# An antibody Fv on the strands of a GrlR family protein

The starting design is an antibody Fv whose heavy-chain and light-chain loops rest against the β-strands of its target, a GrlR family regulatory protein from Achromobacter (the sequence may be one domain of it). All structures and binding effects described here are computed, and none has been measured.

Target: MIDGLWHIRYVIAGTEFGGVIVVKDGRALGGDGGFIFTGTMQESEKNVVGELQVRQVMKSVAPAIRGLTDYKLKLAGNLSGNSIDIVGEIPSAPGVSLRIHATRHAE

Starting design: VH: QVELVQSGAEVKKPGESLKISCKGSGYTFTDSFLGWVRQAPGKGLEWMGIIFPFNSDTRYSPSFQGQVTISADKSISTAYLQWSSLKASDTAMYYCATSGGLSLYFAYWGQGTLVTVSS VL: DIALTQPASVSGSPGQSITISCTGTSSDIGKDNYVSWYQQHPGKAPKLMIYDDSERPSGVSNRFSGSKSGNTASLTISGLQAEDEADYYCSSDHVLKLTAVFGGGTKLTVL

The predicted pose of the binder on its target:
């Protein structure tokens, strides 16, 4: 079951970032200190697939990727217990991929 | 420079098994979907299925579900298409293809593997 | 799912514009799908011409344009040239099911 409150973490250019996301009935909503995440995440036989729109809502918080303040993030990975390991890709920034680790903190 | 290199042409008899390969380079094979496409002689393209080598998540066209097996060995950046028992109707060109990422369009194609199944 | 419908053939003269249609159900072509277009010359692997409904890969001429309206996608080729003579396929993929389908193909003849 993928539903729950998840803490996410990932590294870009040696810097660690974090955020939270709530997954409920295939919908995914979350953010960090300057960006919001909205979209979908689904699980089938522990395989996770999702697509998020990532949008800056505080201009004082610099984007992790220069110049990208409103972009699509494709996600694919695994659910294992209270952990999700995810590959992320930004189609508008070819050659940029992310490894994202999520930990469940509530149902 | 993304490159997909497929195994050579095959001539087989009905009932034989076969496993053909597609080796990827110039991109992160593990983190990218890879698909297989069939083209029978003189016919159109048919989407067969895809695999995500990261976790082996595999999706098939309904027409090919249970007819073939798609697999990957990420340690050698290689995907496979496999039949347990070939039929004459499996005679076709088989392509592997990828976007180089998580998109399902096919920007990069292998050279194709011709499979001929005849008595 | 039901295969995407393309005309079997289209033709045009050098310099003209032509459009190839690709029609499906709402589940095959709609808000949850991305359409791509491929060109295939005889004996060669297909080449991606359009992705994500209307985007052109690097190295593809701006004479090629794609669009999607309702349940129909269209590939338009302007300034038709002899080398455009080929087979053209549409494809539609579903963003979350991770499945796709090709259309039946259209043979373009340049007269």
């Amino acid at each position: 079951m993928i539903d729950g409150l998840w803490h996410i973490r990932y590294v870009i250019a040696g810097t660690e970032f974090g955020g939270v996301i709530v997954v409920k009935d295939g919908r995914a909503l979350g953010g960090d200190g300057g960006f919001i995440f909205t979209g979908t995440m689904q699980e089938s036989e522990k395989n996770v697939v999702g697509e998020l729109q990532v949008r800056q809502v505080m201009k004082s918080v610099a984007p992790a990727i220069r110049g990208l303040t409103d972009y699509k993030l494709k996600l694919a990975g695994n659910l294992s217990g209270n952990s999700i390991d995810i590959v992320g890709e930004i189609p508008s920034a070819p050659g940029v991929s992310l490894r994202i680790h999520a930990t469940r903190h509530a149902e | 420079q993304v490159e997909l290199v497929q195994s050579g042409a095959e001539v087989k008899k009905p009932g034989e098994s076969l496993k053909i390969s597609c080796k990827g380079s110039g991109y992160t094979f593990t983190d990218s979907f890879l698909g297989w496409v069939r083209q029978a002689p003189g016919k159109g393209l048919e989407w067969m299925g895809i695999i995500f080598p990261f976790n082996s998540d595999t999706r098939y066209s309904p027409s090919f579900q249970g007819q073939v097996t798609i697999s990957a060995d990420k340690s050698i950046s290689t995907a496979y298409l496999q039949w347990s028992s070939l039929k004459a109707s499996d005679t076709a060109m088989y392509y592997c293809a990828t976007s180089g990422g998580l998109s399902l369009y096919f920007a990069y194609w292998g050279q194709g593997t011709l499979v001929t199944v005849s008595s | 799912d039901i295969a995407l419908t393309q005309p079997a053939s289209v033709s045009g003269s050098p310099g003209q514009s032509i459009t190839i249609s690709c029609t499906g159900t709402s589940s095959d072509i709609g808000k949850d799908n991305y359409v791509s277009w491929y060109q295939q010359h005889p004996g060669k692997a297909p080449k991606l011409m359009i992705y994500d409904d209307s985007e052109r890969p690097s190295g593809v001429s701006n004479r090629f344009s794609g669009s999607k309206s309702g349940n129909t996608a269209s590939l338009t080729i302007s300034g038709l040239q002899a080398e455009d003579e080929a087979d053209y396929y549409c494809s539609s993929d579903h963003v979350l099911k991770l499945t796709a389908v090709f259309g039946g193909g259209t043979k373009l003849t340049v007269l």

Numbering runs sequentially along each chain and follows no antibody scheme. At the centre of the interface, heavy-chain Leu102 lies across target Lys74 to Ala76 and Val87 to Glu89. Beside it, heavy-chain Phe33, Phe52 and Phe54 gather around target Ala76 and Val87. Polar contacts flank this core: heavy-chain Asp31 forms a salt bridge with target Arg99, while heavy-chain Asn55 and Asp57 hydrogen-bond to target Asn47. Light-chain Leu96 and Leu98 cover target Val49, and light-chain Tyr34 hydrogen-bonds to target Lys72.

Each step makes one or more swaps in the template, meaning the best design so far, and is judged against it.

## The loops around target Val49, Ala76 and Asn47

Step 1 pairs heavy-chain p.Phe33Tyr in CDR-H1 with light-chain p.Leu98Ile in CDR-L3. The phenylalanine rests on target Ala76, and the leucine on target Val49. Together, the swaps probably improve binding, according to the prediction, and both enter the template.

Light-chain Ile98 keeps the contact with target Val49, while heavy-chain Tyr33 only grazes target Val49 and Ala76. Elsewhere, heavy-chain Asp31 and Arg59 gain hydrogen bonds to target Ser97 and the Ser44 backbone, respectively. Contacts with target Gly77 and Gly88 are lost, and heavy-chain Asp57 now lies near the like charge of target Glu45. The benefit may come from a small resettling of the interface, and neither swap can be credited alone.

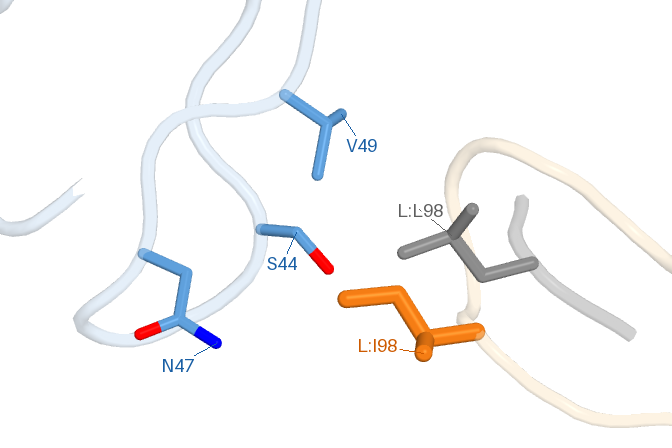
Light-chain p.Leu98Ile is shown with the old side chain in gray, the new one in orange and target Ser44, Asn47 and Val49 in blue. The close-ups each come from a single predicted structure, whose polar contacts are dashed; the text follows the consensus of the predictions, so the two can differ.

Step 2 makes heavy-chain p.Tyr33Ile, replacing the ring that skims target Val49 and Ala76. If this swap is introduced, binding is predicted to weaken greatly, so Tyr33 stays. The variant cannot be placed reliably on the target. Such light contacts do not explain so large a loss, though the ring may support neighbouring loops in a way that a short, branched side chain cannot.

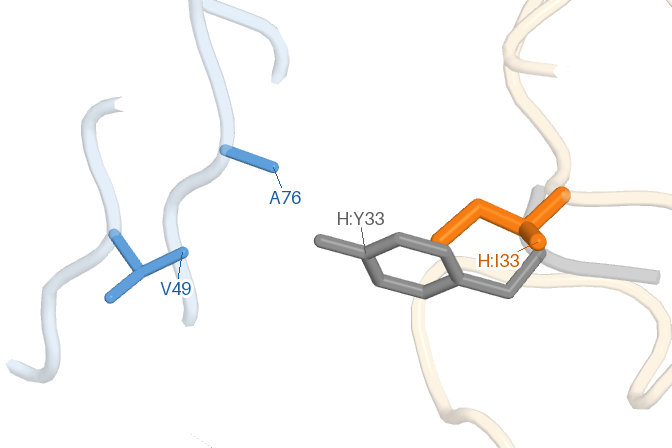
Heavy-chain p.Tyr33Ile is shown beside target Val49 and Ala76.

Step 3 brings heavy-chain p.Asp57Phe to CDR-H2, where the aspartate lies against target Asn47, hydrogen-bonds to it and sits near target Glu45. Carrying this swap, the binder forms a modelled interaction stronger than the template's, and Phe57 is carried forward.

The ring lies against target Asn47 without a hydrogen bond. Light-chain Tyr34 picks up a hydrogen bond to target Lys72, and light-chain Leu96 settles on target Thr40 and Val49, although the heavy-chain bonds to target Ser97 and Ser44 disappear. Plausibly, the swap relieves repulsion between carboxylates while offering a broad face to the flat amide of the asparagine.

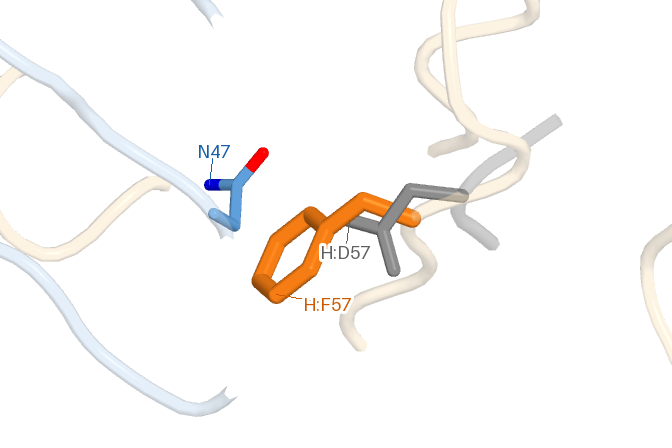
Heavy-chain p.Asp57Phe is shown next to target Asn47.

## CDR-H3 and its neighbours on the strands

Step 4 combines heavy-chain p.Gly101Ala in CDR-H3 with light-chain p.Leu96Arg in CDR-L3. The glycine just brushes target Glu89, and the leucine covers target Thr40, Val49 and Gly50. Following these swaps, predicted binding is sharply reduced, and the template is unchanged.

Heavy-chain Ala101 still only brushes target Glu89, whereas light-chain Arg96 leaves the leucine's patch for target Gln42. Heavy-chain Phe52 loses target Val87, and hydrogen bonds to target Asn78 and Lys72 vanish. Losing nonpolar cover is a likely cost, but the alanine could also strain a loop that needs glycine's flexibility.

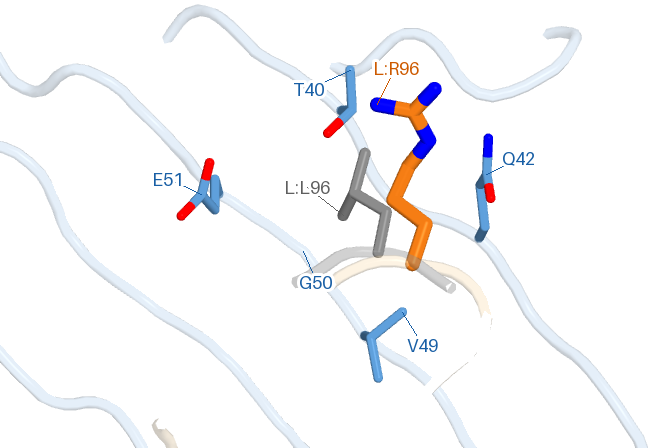
Light-chain p.Leu96Arg is shown with target Thr40, Gln42, Val49, Gly50 and Glu51.

Step 5 is heavy-chain p.Leu102Arg. The leucine nestles among target Lys74, Leu75, Ala76, Val87 and Glu89, and its backbone hydrogen-bonds to that glutamate. By the computation, this swap probably impairs binding severely, and it is dropped. No dependable bound arrangement emerges. Although the nearby glutamate might seem to invite arginine, the site is probably a snug, largely nonpolar seat that poorly accommodates a long, charged side chain.

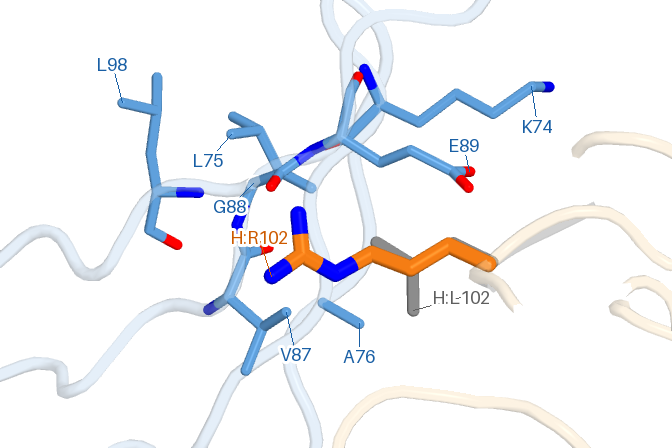
Heavy-chain p.Leu102Arg is laid onto the earlier design's pose, among target Lys74, Leu75, Ala76, Val87 and Glu89.

Step 6 makes heavy-chain p.Phe57Ser, removing the ring that lies on target Asn47. If serine goes in, binding is expected to weaken, so the template keeps Phe57.

The serine hydrogen-bonds to target Asn47, and heavy-chain Asp31 regains its bond to target Ser97. However, the bonds to target Asn78 and Lys72 are lost, as is the contact of light-chain Leu96 with target Thr40. Serine is uncharged too, which suggests that phenylalanine offers useful packing beyond removing a charge. A hydrogen bond often earns little when water can supply the same one.

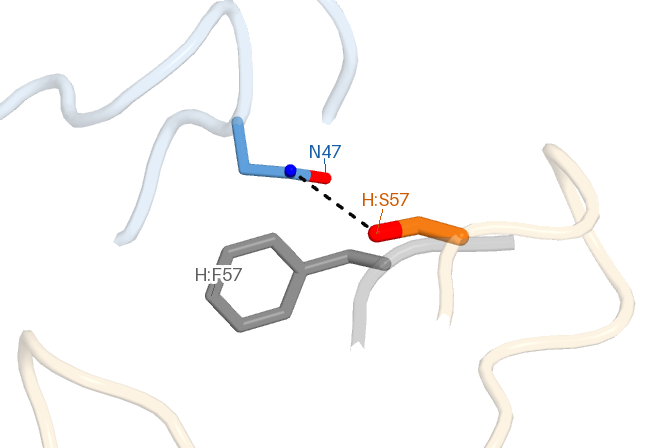
Heavy-chain p.Phe57Ser is shown beside target Asn47.

Step 7 joins heavy-chain p.Phe57Tyr, at the contact with target Asn47, to heavy-chain p.Leu102Gln, in the seat around target Ala76 and Val87. With both swaps, the binder's predicted interaction is far weaker than the template's, and neither is kept. The modelled complex is too uncertain to read contacts from. A polar amide in the leucine's seat is the likelier culprit, but the added hydroxyl is not tested separately.

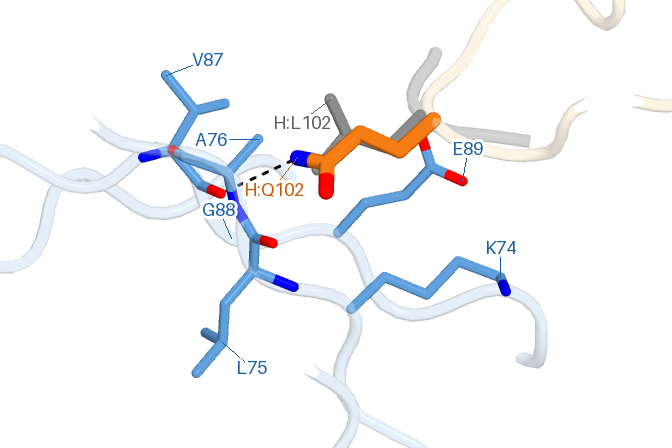
Heavy-chain p.Leu102Gln is shown with target Lys74 to Ala76 and Val87 to Glu89.

Step 8 introduces heavy-chain p.Asp31Asn and p.Ser103Arg. The CDR-H1 aspartate touches target Val87 and pairs with target Arg99, while the CDR-H3 serine scarcely reaches target Lys74 and Glu89. After these swaps, computed binding falls steeply, and the template stands. No trustworthy placement is found. The amide gives up the charge needed for a salt bridge, and the arginine may crowd or repel target Lys74, so either could be responsible.

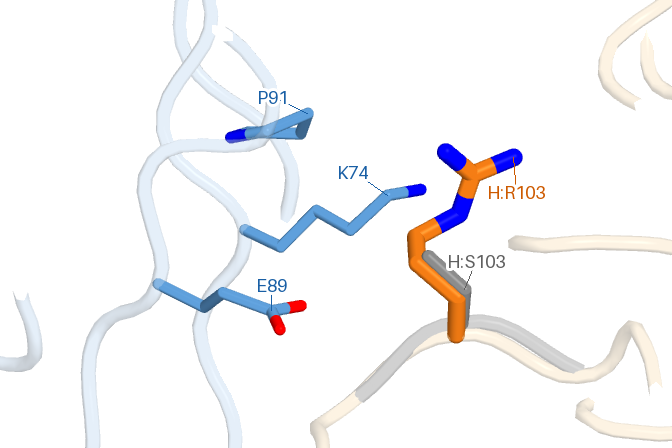
Heavy-chain p.Ser103Arg is overlaid on the earlier design's pose, near target Lys74, Glu89 and Pro91.

## The heavy-chain loops from target Asn78 to Arg99

Step 9 is heavy-chain p.Asn55Tyr in CDR-H2. The asparagine bridges target Asn47 and Asn78 with hydrogen bonds and leans on the latter. In the model, this swap probably impairs binding badly, so Asn55 remains.

The tyrosine hydrogen-bonds to target Asn47 and the Gly77 backbone, and lies against both residues and target Asn78. It loses the hydrogen bond to target Asn78, however, and heavy-chain Phe54, heavy-chain Leu102 and light-chain Leu96 lose target Asp85, Val87 and Gly50, respectively. The larger ring seems to gain local contacts at the expense of the overall fit.

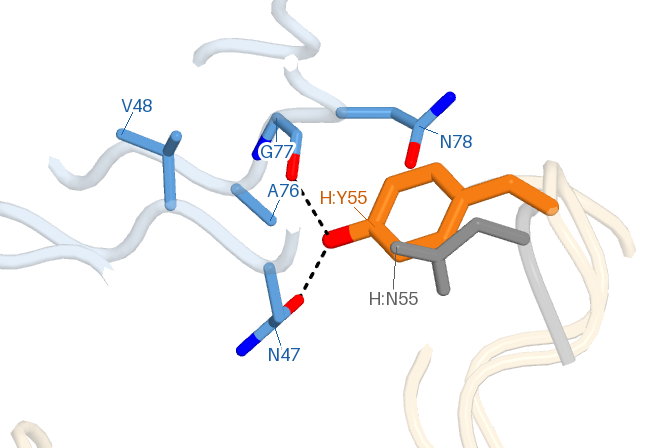
Heavy-chain p.Asn55Tyr is shown with target Asn47, Gly77 and Asn78.

Step 10 couples heavy-chain p.Tyr33Leu with heavy-chain p.Ser103Gly. Both old residues make only glancing contact, the tyrosine with target Val49 and Ala76, the serine with target Lys74 and Glu89. If the pair is introduced, binding is predicted to become much weaker, and it is set aside. The variant has no well-defined position on the target. The result fits the need for a ring suggested by step 2, although glycine might also loosen CDR-H3.

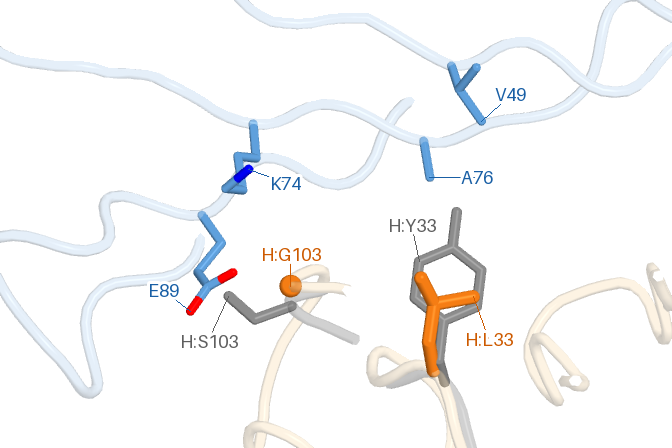
Heavy-chain p.Ser103Gly and p.Tyr33Leu are shown with target Val49, Lys74, Ala76 and Glu89.

Step 11 makes heavy-chain p.Asp31Val and p.Phe54Gln. The aspartate meets target Val87 and Arg99, and the CDR-H2 phenylalanine spreads over those residues and target Asp85. Carrying both, the binder is expected to interact far more weakly than the template, which stays as it is. No reliable complex is obtained. Removing a salt bridge and an aromatic surface probably undermines the grip around target Arg99, though their shares cannot be separated.

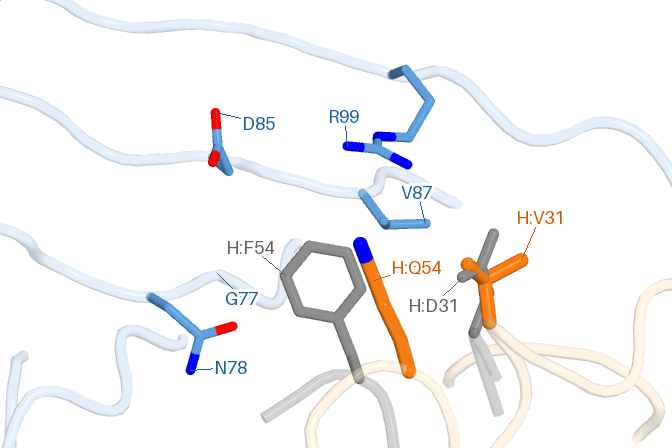
Heavy-chain p.Phe54Gln and p.Asp31Val are shown with target Gly77, Asn78, Asp85, Val87 and Arg99.

Step 12 applies heavy-chain p.Asp31Arg alone, replacing the acid that touches target Val87 and pairs with target Arg99. Following this swap, modelled binding is greatly reduced, and Asp31 is retained.

The arginine still touches target Val87 and hydrogen-bonds to target Ser97, but it puts a positive charge beside target Arg99. Heavy-chain Phe52 also loses target Val87, and heavy-chain Asn55 its bond to target Asn78. Turning attraction into repulsion likely outweighs the new hydrogen bond.

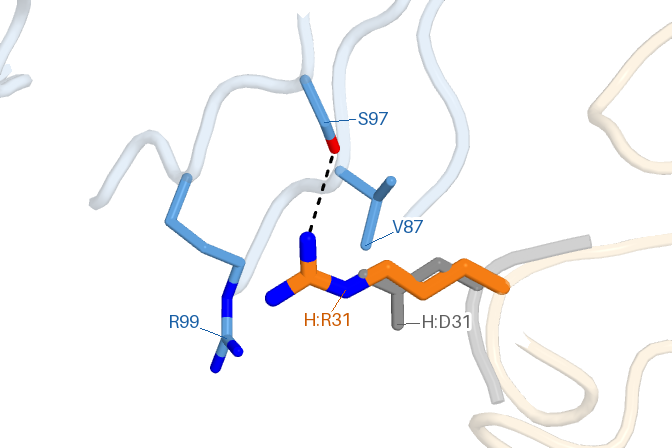
Heavy-chain p.Asp31Arg is shown with target Val87, Ser97 and Arg99.

## CDR-L3 and the heavy-chain contacts at target Val87

Step 13 makes light-chain p.Val95Phe in CDR-L3, where the valine only just reaches target Val49, Glu51 and Lys74. The prediction is that this swap probably improves binding, and Phe95 joins the template.

The ring now sits firmly against those same residues. Heavy-chain Leu102 also regains target Gly88, and heavy-chain Ser103 forms hydrogen bonds to target Lys74 and Glu89. The larger side chain appears to fill spare space and may help settle CDR-H3. Glutamate and lysine have nonpolar stems beneath their charged tips, so they can be good partners for a ring.

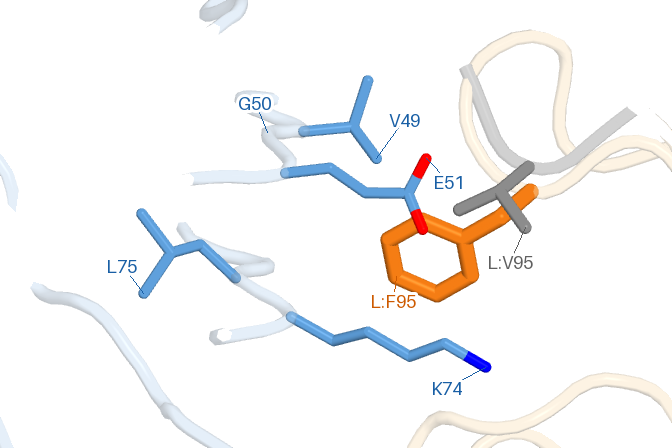
Light-chain p.Val95Phe is shown with target Val49, Glu51 and Lys74.

Step 14 is heavy-chain p.Leu102Tyr, at the leucine spanning target Lys74 to Ala76 and Val87 to Glu89. If tyrosine is placed here, binding is expected to weaken drastically, so Leu102 stays. The model finds no convincing way to seat the variant. Like arginine, tyrosine is both larger and more polar than leucine, which again suggests a site with little spare room and a preference for hydrocarbon.

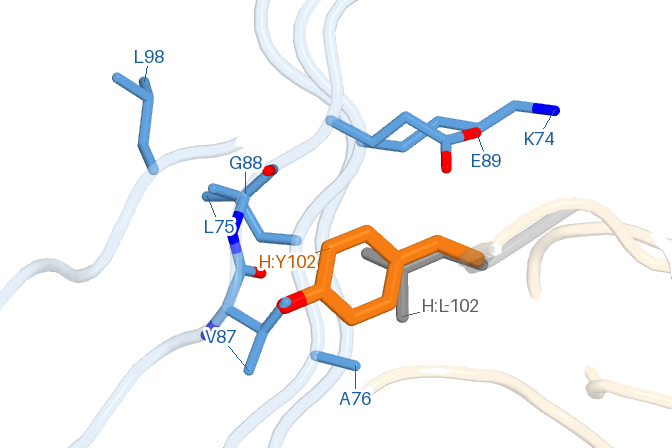
Heavy-chain p.Leu102Tyr is laid onto the earlier design's pose, beside target Lys74 to Ala76 and Val87 to Glu89.

Step 15 repeats heavy-chain p.Asp31Arg, now with light-chain Phe95 present. The aspartate still rests on target Val87 and forms its salt bridge to target Arg99. Carrying the swap, the binder forms a computed interaction far weaker than the template's, and the swap is discarded. This time its position on the target is uncertain. Better packing elsewhere apparently cannot offset the charge reversal.

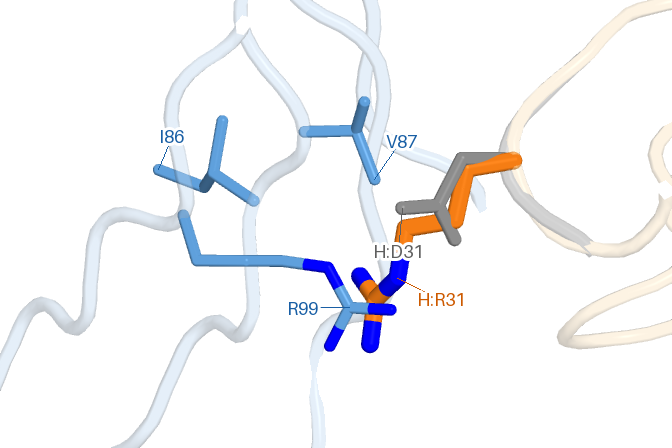
Heavy-chain p.Asp31Arg is overlaid on the earlier design's pose, near target Ile86, Val87 and Arg99.

Step 16 makes light-chain p.Ile98Glu, replacing the side chain that rests on target Val49. Following this swap, predicted binding is reduced, and the template keeps Ile98. The glutamate hydrogen-bonds to target Asn47 but gives up the valine. As in step 6, a polar contact seems a poor exchange for packing, perhaps because the carboxylate must shed some water to make it.

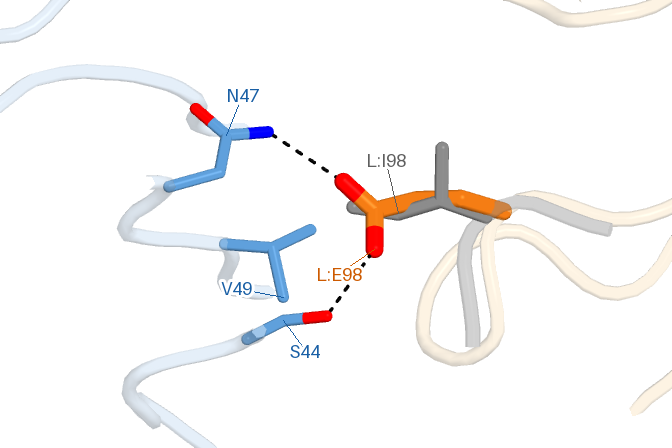
Light-chain p.Ile98Glu is shown with target Ser44, Asn47 and Val49.

## The interface as a whole

The best design is the template formed in step 13, carrying heavy-chain p.Phe33Tyr and p.Asp57Phe with light-chain p.Val95Phe and p.Leu98Ile. It is predicted to bind far better than the starting design, and its interface is modelled with confidence.

Final design: VH: QVELVQSGAEVKKPGESLKISCKGSGYTFTDSYLGWVRQAPGKGLEWMGIIFPFNSFTRYSPSFQGQVTISADKSISTAYLQWSSLKASDTAMYYCATSGGLSLYFAYWGQGTLVTVSS VL: DIALTQPASVSGSPGQSITISCTGTSSDIGKDNYVSWYQQHPGKAPKLMIYDDSERPSGVSNRFSGSKSGNTASLTISGLQAEDEADYYCSSDHFLKITAVFGGGTKLTVL

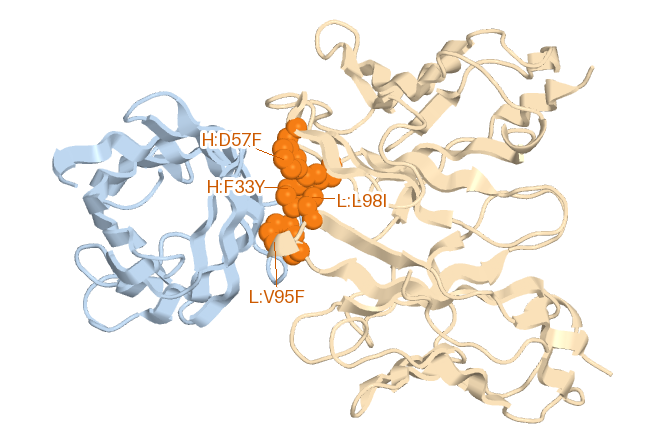
The whole final complex is shown with the target in pale blue, the binder in pale orange and the side chains that differ from the start as orange spheres.

The predictions favor a closely fitted nonpolar centre, with heavy-chain Leu102 and Phe52 over target Ala76 and Val87 and heavy-chain Phe54 alongside. Around it, they favor specific polar partners: acidic heavy-chain Asp31 for target Arg99, compact heavy-chain Asn55 between target Asn47 and Asn78, and probably small heavy-chain Ser103 beside target Lys74 and Glu89. Light-chain Tyr34 adds hydrogen bonds to target Glu51 and Lys72. Aromatic rings are preferred at heavy-chain positions 33 and 57, and the patch around target Val49 is best covered by hydrophobic light-chain Phe95, Leu96 and Ile98.

The predictions argue against a positive charge facing target Arg99, a larger or more polar residue at heavy-chain 102, a bulky ring at heavy-chain 55 and an aliphatic side chain at heavy-chain 33. At heavy-chain 57 and light-chain 98, they favor keeping the packing over trading it for a hydrogen bond to target Asn47.